# Editing a nanobody against ubiquitin-like protein 5

The target was ubiquitin-like protein 5 from green plants (Viridiplantae).

Target sequence: MIEVVLNDRLGKKVKVKCNEDDTIGDLKKLVAAQTGTRADKIRIQKWYNVYKDHITLKDYEIHDGMGLELYYN

Starting nanobody, numbered sequentially along its chain: ELQLVESGGGLVQAGGSLTVSCAASGFTLSGRLMHWSRQAPGKERELVATIFAKGLTDYADTVKGRFTISRDNAKNTLYLQMNSLKPEDTAMYYCARNGDPNHDGEYWGQGTQVTVSG

Co-folded model of the target and the binder:
């Protein structure tokens, strides 16, 4: 169980508890549920690195407390 | 302490091929996510290719089918084989290791320039 911190472009922080074995797609669903948005409208990235839905947080080396960038399409 | 040194860049004709290399020191490449990014003049840096710890690879759509990322763990070296090069591939190419959770400390080298004429 880890917690990631997603920062939107307005400076709002969304803290999400998840498993490192979750995929990015799974994370988007958790974010969508917490924010009242649609998972298919969410982009998660860190700088130039736009994360793809089918890859796990662990494979991307996303760790507990890591700050990620949150965008809505 | 931790260093990534890119090499092998140069001038190449459109349609040609080139391999760039990244020698790592201060850590081992084995079992780590590594990637290549590039930055052309006046453009934002973009991800080109990723190799994951378990050997899975992923590519930007603009290079898929033309570029191949690989590594040689015995030589502690990351490679990018670039085929069918286009003028729009002209950029400074950087290898990188994933850094700390705050973007700070993502490690990359000085870059190696690839220029595609034609």
């Amino acid at each position: 169980m880890i917690e990631v911190v997603l920062n939107d472009r307005l400076g709002k922080k969304v803290k999400v508890k998840c498993n490192e074995d979750d995929t990015i797609g799974d994370l988007k669903k958790l974010v969508a549920a917490q924010t009242g948005t649609r998972a298919d409208k969410i982009r998660i990235q860190k700088w130039y690195n736009v994360y793809k839905d089918h890859i796990t947080l662990k494979d991307y080396e996303i760790h507990d407390g890591m700050g990620l960038e949150l965008y809505y399409n | 302490e931790l260093q990534l040194v890119e090499s092998g860049g140069g001038l190449v004709q459109a349609g040609g091929s080139l391999t760039v290399s990244c020698a790592a020191s201060g850590f081992t490449l084995s079992g780590r996510l590594m990637h290549w990014s590039r930055q052309a003049p006046g453009k934002e840096r973009e991800l080109v290719a990723t190799i994951f710890a378990k050997g899975l690879t992923d590519y930007a759509d603009t290079v898929k089918g033309r570029f191949t990322i690989s590594r040689d763990n015995a030589k502690n070296t990351l490679y990018l084989q670039m085929n069918s090069l286009k003028p729009e591939d002209t950029a400074m190419y950087y290898c990188a290791r994933n850094g700390d959770p705050n973007h700070d400390g993502e490690y990359w080298g000085q870059g190696t320039q690839v220029t595609v004429s034609g």

All structures and binding effects described here were predicted, and none was measured.

## The CDR1 and CDR2 contacts and the CDR3 loop

When histidine 35 to tyrosine and phenylalanine 52 to isoleucine were engineered into the starting binder, which served as the template, the target was predicted to find it a far looser partner. Binder His35 had packed against target Tyr48 and hydrogen-bonded to it, while binder Phe52 had rested on target Ile55, Asp59 and Tyr60. The variant could not be placed reliably on the target. Tyrosine may have been too large for the first site, or isoleucine a poor substitute for a flat ring at the second. Neither edit was kept.

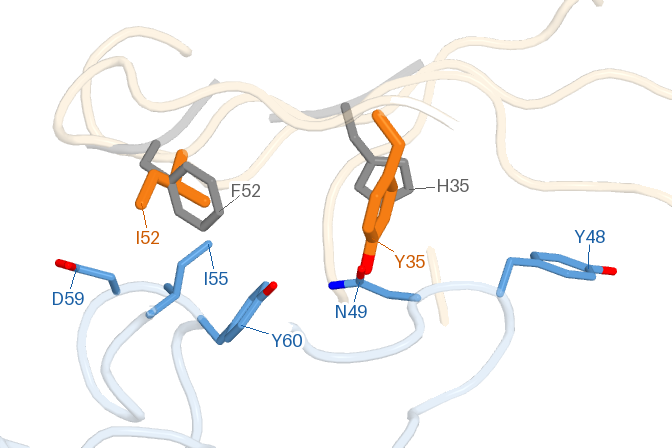
Phenylalanine 52 to isoleucine and histidine 35 to tyrosine, with old side chains gray, new ones orange, and target Tyr48, Asn49, Ile55, Asp59 and Tyr60 blue. Dashes in these pictures mark polar contacts in a single prediction; only those that persist from model to model count as bonds in the text.

What aspartate 58 to glycine and histidine 103 to leucine did was sharply reduce predicted binding. In CDR2, Asp58 had lain against target Lys52 and formed a salt bridge with it, whereas His103 in CDR3 had only grazed target Lys46. No dependable model of the new complex emerged. Glycine removed a charge and probably loosened the backbone, though this step could not separate that from the leucine's effect. The template stood.

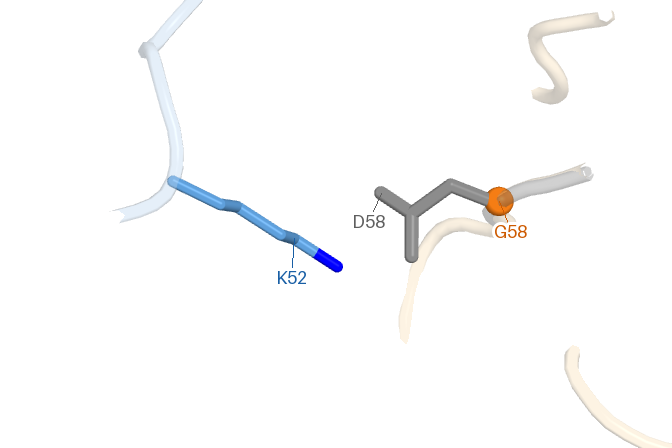
Aspartate 58 to glycine beside target Lys52, with the variant laid onto the template's pose.

Carrying asparagine 98 to tyrosine and proline 101 to glutamine, both in CDR3, the binder was predicted to bind worse than the template. Its Asn98 had hydrogen-bonded to the backbone of target Tyr60, but the tyrosine instead packed against target Asn49 and bonded there. Binder Gln101 settled on target His63, whereas the proline had only brushed target Lys46 and Met66. At target Tyr48, binder Glu106 gained packing and binder His35 lost its hydrogen bond. The new contacts apparently did not repay the lost ones, and the pair was dropped.

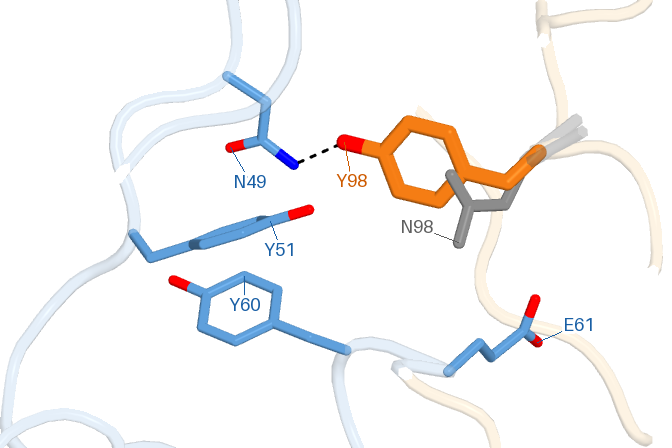
Asparagine 98 to tyrosine among target Asn49, Tyr51, Tyr60 and Glu61.

With leucine 33 to proline and asparagine 98 to alanine built in, the binder became a much looser partner in the prediction. Leu33 in CDR1 had packed against target Tyr60 and Glu61, and its backbone had hydrogen-bonded to the latter. Proline lacks an amide hydrogen and constrains the chain, so it may have disrupted that arrangement. Alanine, meanwhile, could not reproduce the bond from binder Asn98 to the target backbone. The variant had no trustworthy placement to help divide the blame, and it was set aside.

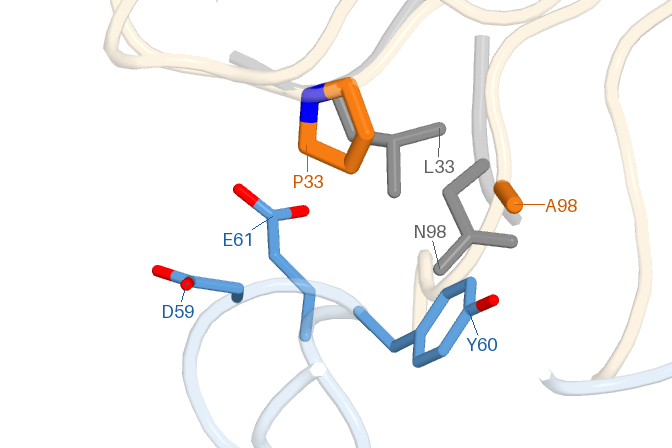
Leucine 33 to proline and asparagine 98 to alanine near target Asp59, Tyr60 and Glu61.

The effect of phenylalanine 52 to methionine with histidine 103 to tryptophan was to reduce computed binding. Binder Met52 still reached target Ile55, Asp59 and Tyr60, although a flexible chain may have covered them less well than a rigid ring. Binder Trp103 found no lasting partner, and the hydrogen bond between binder His35 and target Tyr48 disappeared. The template was unchanged.

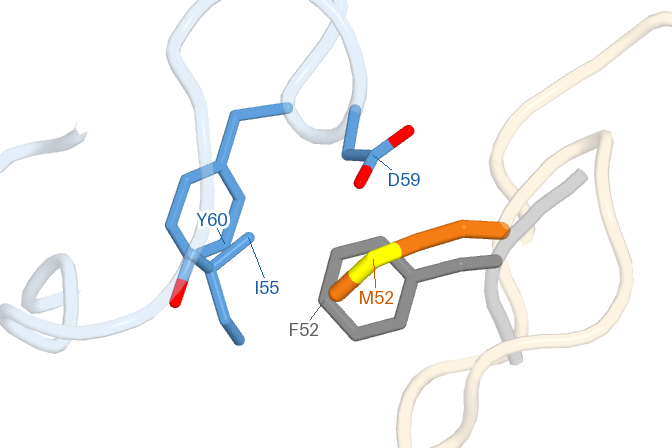
Phenylalanine 52 to methionine against target Ile55, Asp59 and Tyr60.

Bearing leucine 56 to tryptophan and glycine 105 to asparagine, the binder was expected to bind better than the template. Leu56 in CDR2 had made no consistent contact, but the larger tryptophan reached target Ile55 and Asp59, on the patch already used by binder Phe52. Position 105 in CDR3 had no steady contact before or after. The added aromatic packing was the likelier explanation, though an effect of asparagine on the loop's shape could not be excluded. Both edits entered the template.

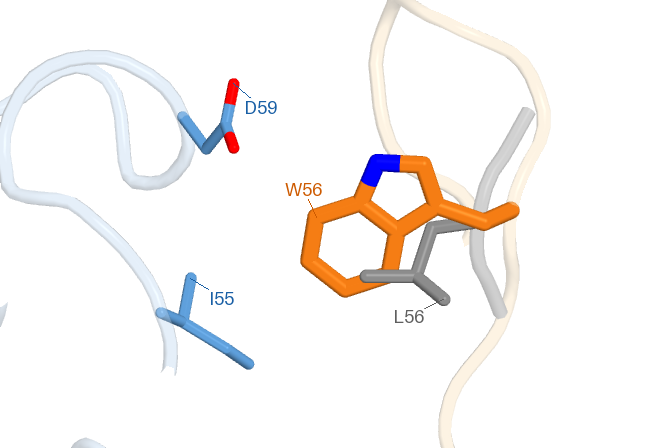
Leucine 56 to tryptophan beside target Ile55 and Asp59.

## Between target Lys46 and Glu61

Once leucine 33 to tyrosine and glutamate 106 to tyrosine were introduced, the target was predicted to find the binder a tighter partner. Binder Tyr33 preserved the packing on target Tyr60 and Glu61 and the backbone bond to Glu61, and it added a hydrogen bond to target Asn49. Binder Glu106 had hydrogen-bonded to target Tyr48. Its replacement lay across target Lys46, Trp47 and Tyr48, bonding to the Lys46 backbone and to Asn49.

Nearby, target Glu61 gained packing from binder Arg32 and a bond to its backbone from binder Asn98, while binder Asp58 stopped packing on target Lys52. Tyrosine plausibly suited both sites because it paired a broad ring with a polar tip. The two edits were carried forward together.

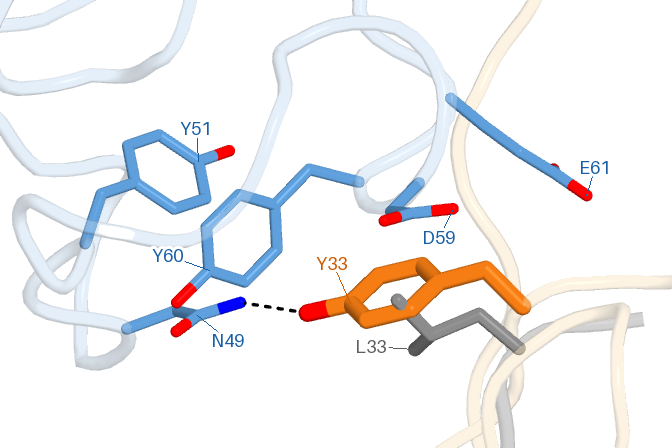
Leucine 33 to tyrosine with target Asn49, Tyr51, Asp59, Tyr60 and Glu61.

What asparagine 98 to aspartate and aspartate 104 to glutamate did was greatly weaken modelled binding. Binder residue 98 exchanged its hydrogen bonds to the backbone of target Tyr60 and Glu61 for a salt bridge with target Lys46. In CDR3, Asp104 had held that lysine through a salt bridge and a backbone bond, and had also bonded to the backbone of target Gly67. The longer glutamate retained only the backbone bond to the lysine, and binder Arg32 lost its packing on target Glu61. Even these conservative edits seemed to upset a precise polar network, and they were discarded.

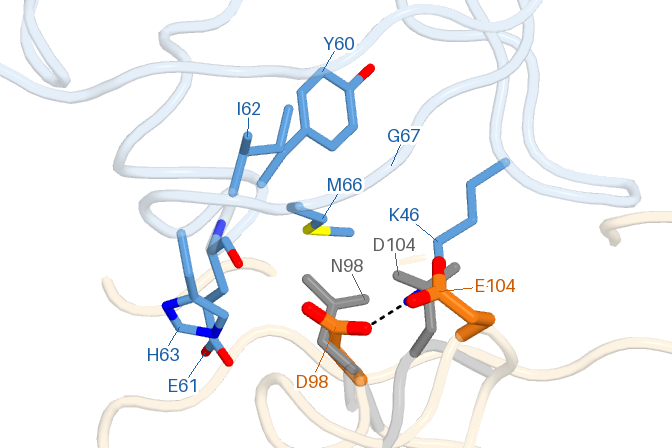
Asparagine 98 to aspartate and aspartate 104 to glutamate amid target residues including Lys46, Tyr60, Glu61 and Gly67.

Carrying phenylalanine 52 to valine and aspartate 104 to tyrosine, the binder fell far below the template in predicted affinity. Its small Val52 touched target Asp59 but no longer Ile55 or Tyr60. Its Tyr104 leaned on target Lys46 with none of the aspartate's polar bonds. Binder Leu47 and Lys54 gained packing on target Asn49 and Asp59 respectively, while binder Arg32 and Arg45 lost theirs on target Glu61 and Trp47. Reduced coverage and the missing charge could both have mattered, and neither edit was retained.

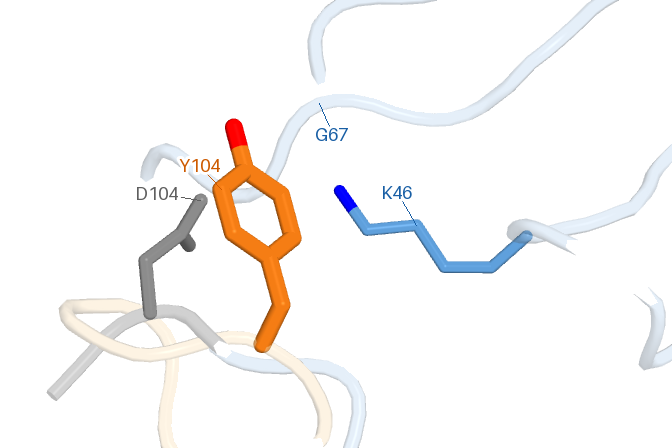
Aspartate 104 to tyrosine near target Lys46 and Gly67, with the template laid onto the new pose.

When tryptophan 56 to histidine and glycine 99 to glutamine were made, the target met a far looser partner in the calculation. Binder Trp56 had been resting on target Asp59, whereas the smaller histidine only skimmed that residue and Ile55. In CDR3, Gly99 had just grazed target His63, and glutamine brushed target Lys46, Glu61, His63 and Met66 without engaging any firmly. Packing was also lost between binder Arg32 and target Glu61, and between binder Tyr106 and target Trp47. The glutamine may have crowded the loop. The template stayed as it was.

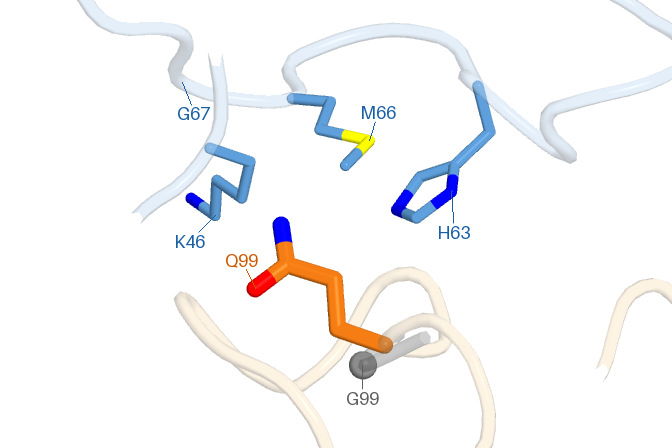
Glycine 99 to glutamine near target Lys46, His63, Met66 and Gly67.

The result of tyrosine 33 to proline with tyrosine 106 to phenylalanine was a steep drop in predicted binding. Both binder tyrosines had hydrogen-bonded to target Asn49, which neither new side chain could do. Phenylalanine at least kept a ring, while proline also threatened the backbone bond to target Glu61. These explanations remained tentative because the variant found no convincing position on the target. It was not pursued.

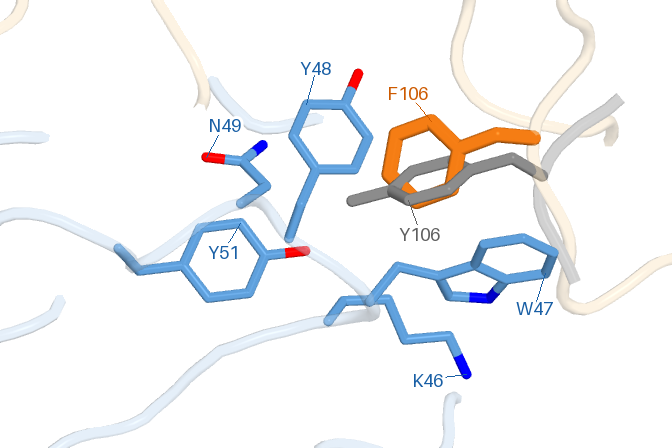
Tyrosine 106 to phenylalanine with target Lys46, Trp47, Tyr48, Asn49 and Tyr51.

With threonine 57 to leucine and asparagine 98 to alanine, the binder was computed to bind better than the template. Position 57 in CDR2 made no stable contact in either form. Binder Ala98 gave up the hydrogen bonds to the target backbone and simply packed against target Glu61. Binder Asp104 gained a hydrogen bond to target His63 and packing on target Met66. In exchange, binder Asp104 and Tyr106 lost their backbone-mediated bonds with target Lys46, and Tyr106 left target Trp47.

A small residue at 98 may have let CDR3 settle differently, although the leucine could have helped indirectly. The result also suggested that proline had been the main trouble when it accompanied Ala98 earlier. Leu57 and Ala98 joined the template.

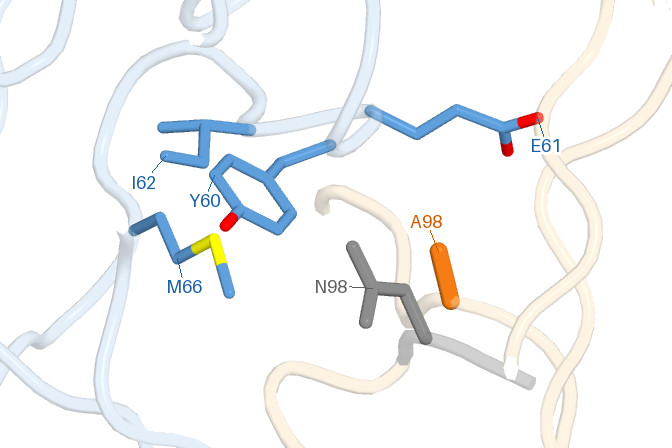
Asparagine 98 to alanine beside target Tyr60, Glu61, Ile62 and Met66.

## Around target Tyr60 and Tyr48

When tyrosine 33 to proline and phenylalanine 52 to tyrosine were engineered in, the target was expected to find the binder a much looser partner. Both original rings had packed against target Tyr60, and no reliable complex was obtained after the edits. Every step that put proline at binder position 33 had ended this way, which pointed toward the proline and left the effect of the extra hydroxyl at 52 unresolved. Both edits were dropped.

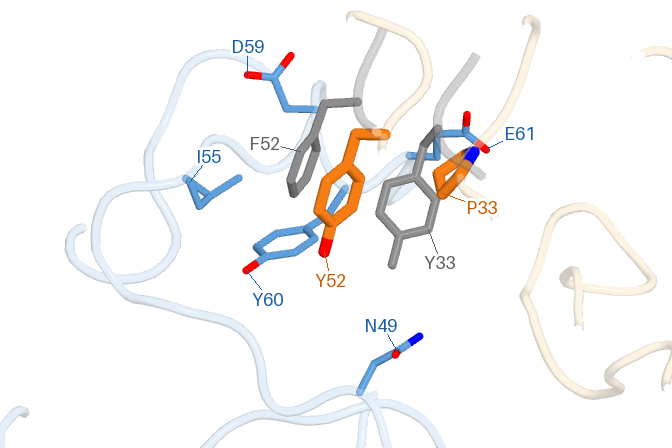
Tyrosine 33 to proline and phenylalanine 52 to tyrosine with target Asn49, Ile55, Asp59, Tyr60 and Glu61.

What alanine 96 to aspartate and tyrosine 106 to arginine did was cut predicted binding severely. At the base of CDR3, Asp96 formed a hydrogen bond to target Tyr48, which alanine had scarcely reached. Binder Arg106, however, held nothing steadily, whereas the tyrosine had engaged target Lys46, Tyr48 and Asn49. Target Glu61 lost its salt bridge with binder Arg32 and its packing with binder Ala98, and target His63 lost its bond to the backbone of binder Asp100. A positive charge may have been unwelcome near the target's lysine. The template was retained.

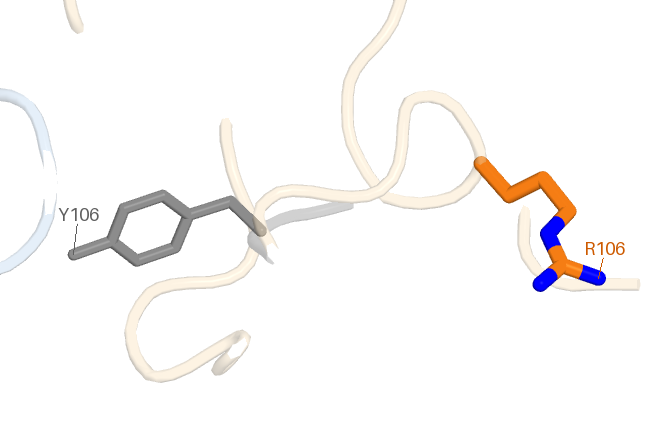
Tyrosine 106 to arginine, with the template laid onto the new pose and no target residue close enough to draw.

Carrying histidine 35 to proline and aspartate 100 to tyrosine, the binder was modelled as binding far worse than the template. Its His35 had supplied packing and a hydrogen bond to target Tyr48, and its Asp100 backbone had bonded to target His63. The variant's placement was too uncertain to interpret. Proline may have distorted the strand as well as removing the histidine's contacts, and a bulky tyrosine may have reshaped CDR3. Neither edit went forward.

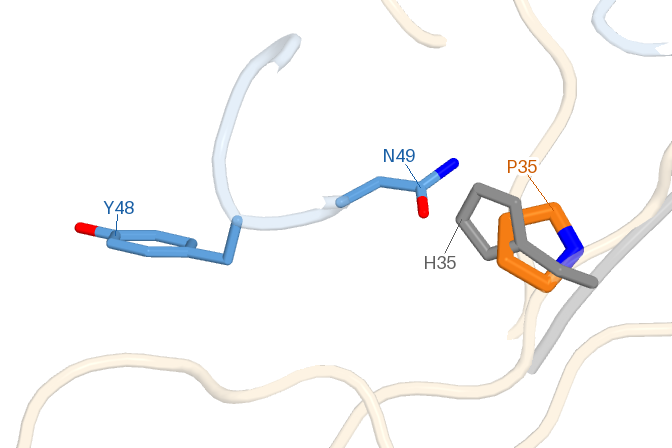
Histidine 35 to proline beside target Tyr48 and Asn49.

## The charge pair at target Glu61

Once arginine 32 to lysine and tyrosine 33 to methionine were placed in CDR1, the binder became a far looser predicted partner. Its Arg32 had packed against target Glu61 and formed a salt bridge with it, but lysine hardly reached that residue despite having the same charge. Binder Met33 kept the tyrosine's contacts except for the bond to target Asn49.

The whole binder shifted, and its His35 and Ser37 came away from target Tyr48. New contacts from binder Asp58, Arg97 and Asn102, to target Lys52, Glu61 and Lys46 respectively, did not compensate. Arginine's broad charged head and tyrosine's hydroxyl may both have helped fix the orientation. The template stood.

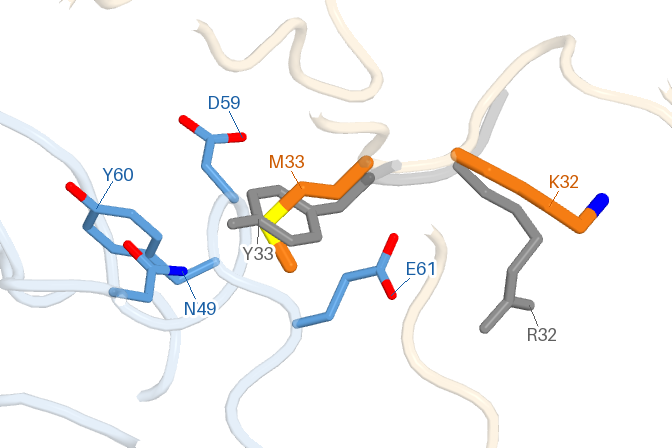
Tyrosine 33 to methionine and arginine 32 to lysine near target Asn49, Asp59, Tyr60 and Glu61.

The effect of arginine 32 to serine with tyrosine 106 to aspartate was a large loss of computed binding. Serine could not form the salt bridge to target Glu61, and aspartate offered no ring to lay on target Lys46 and Tyr48. No credible bound arrangement was found, perhaps because separate anchors had been removed at once. The pair was set aside.

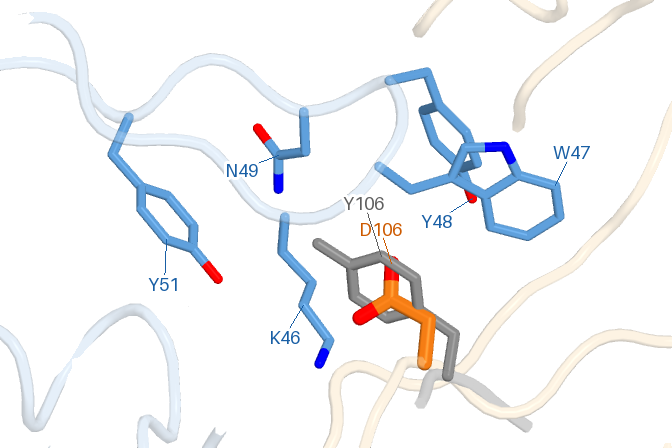
Tyrosine 106 to aspartate near target Lys46, Trp47, Tyr48, Asn49 and Tyr51, with the variant laid onto the template's pose.

Bearing arginine 32 to serine and aspartate 104 to leucine, the binder was predicted to bind much worse than the template. Its Ser32 only grazed target Glu61. Its Leu104 made no persistent contact, whereas the aspartate had engaged target Lys46, His63, Met66 and Gly67. Binder Ala98 and Asp100 also lost their holds on target Glu61 and His63, although binder Asp58 and Tyr106 regained packing on target Lys52 and Trp47. That packing seemed a poor exchange for the salt bridges, and the edits were not kept.

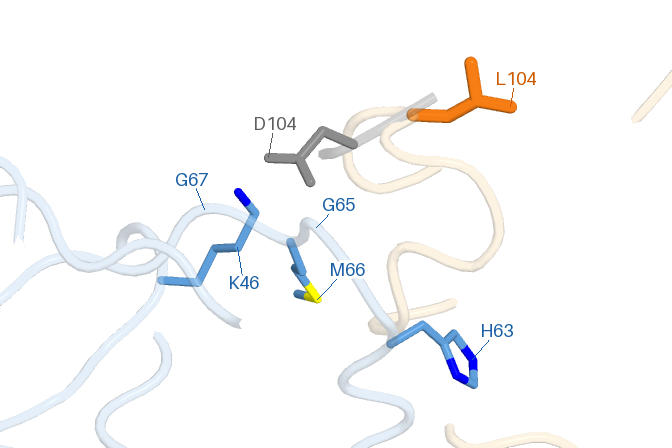
Aspartate 104 to leucine among target Lys46, His63, Gly65, Met66 and Gly67.

## The whole interface

The best design carried Tyr33, Trp56, Leu57, Ala98, Asn105 and Tyr106 in place of the starting residues. It was predicted to bind far better than the starting nanobody, and its interface was modelled with confidence.

Final sequence: ELQLVESGGGLVQAGGSLTVSCAASGFTLSGRYMHWSRQAPGKERELVATIFAKGWLDYADTVKGRFTISRDNAKNTLYLQMNSLKPEDTAMYYCARAGDPNHDNYYWGQGTQVTVSG

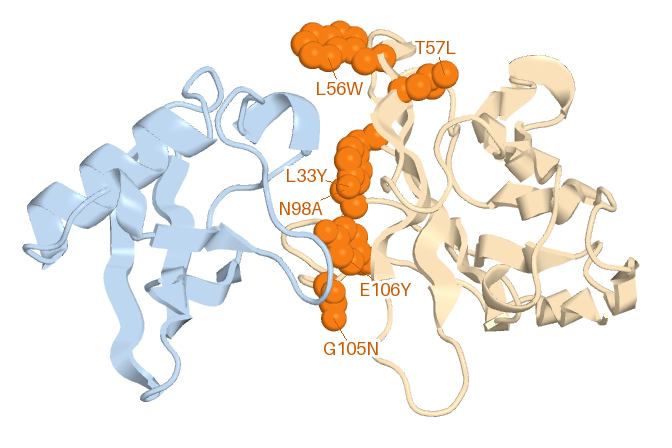
The whole final complex, with the target pale blue, the binder pale orange and side chains that differ from the start shown as orange spheres.

Because edits came in pairs, preferences at single positions remained inferences. The predictions favored aromatic side chains across the interface: binder Tyr33 on target Tyr60 and Glu61, binder Tyr106 on target Lys46 and Tyr48, and binder Phe52 on target Ile55, Asp59 and Tyr60. Both binder tyrosines also hydrogen-bonded to target Asn49. Binder His35 held target Tyr48, with framework Ser37, Arg45, Leu47 and Trp108 surrounding that residue and target Trp47. Binder Trp56 arrived in a favorable step, but like Leu57 and Asn105 it was not among the final design's steady contacts.

The predictions also favored matched charges, with binder Arg32 facing target Glu61, binder Asp58 facing target Lys52, and binder Asp104 facing target Lys46. In CDR3 they preferred small residues at 98 and 99, with binder Gly99, Asp100 and Pro101 gathered around target His63. They disfavored designs with proline at 33 or 35, a nonaromatic residue at 52 or a charged one at 106, and those that replaced Arg32 or Asp104, even with a side chain of the same charge.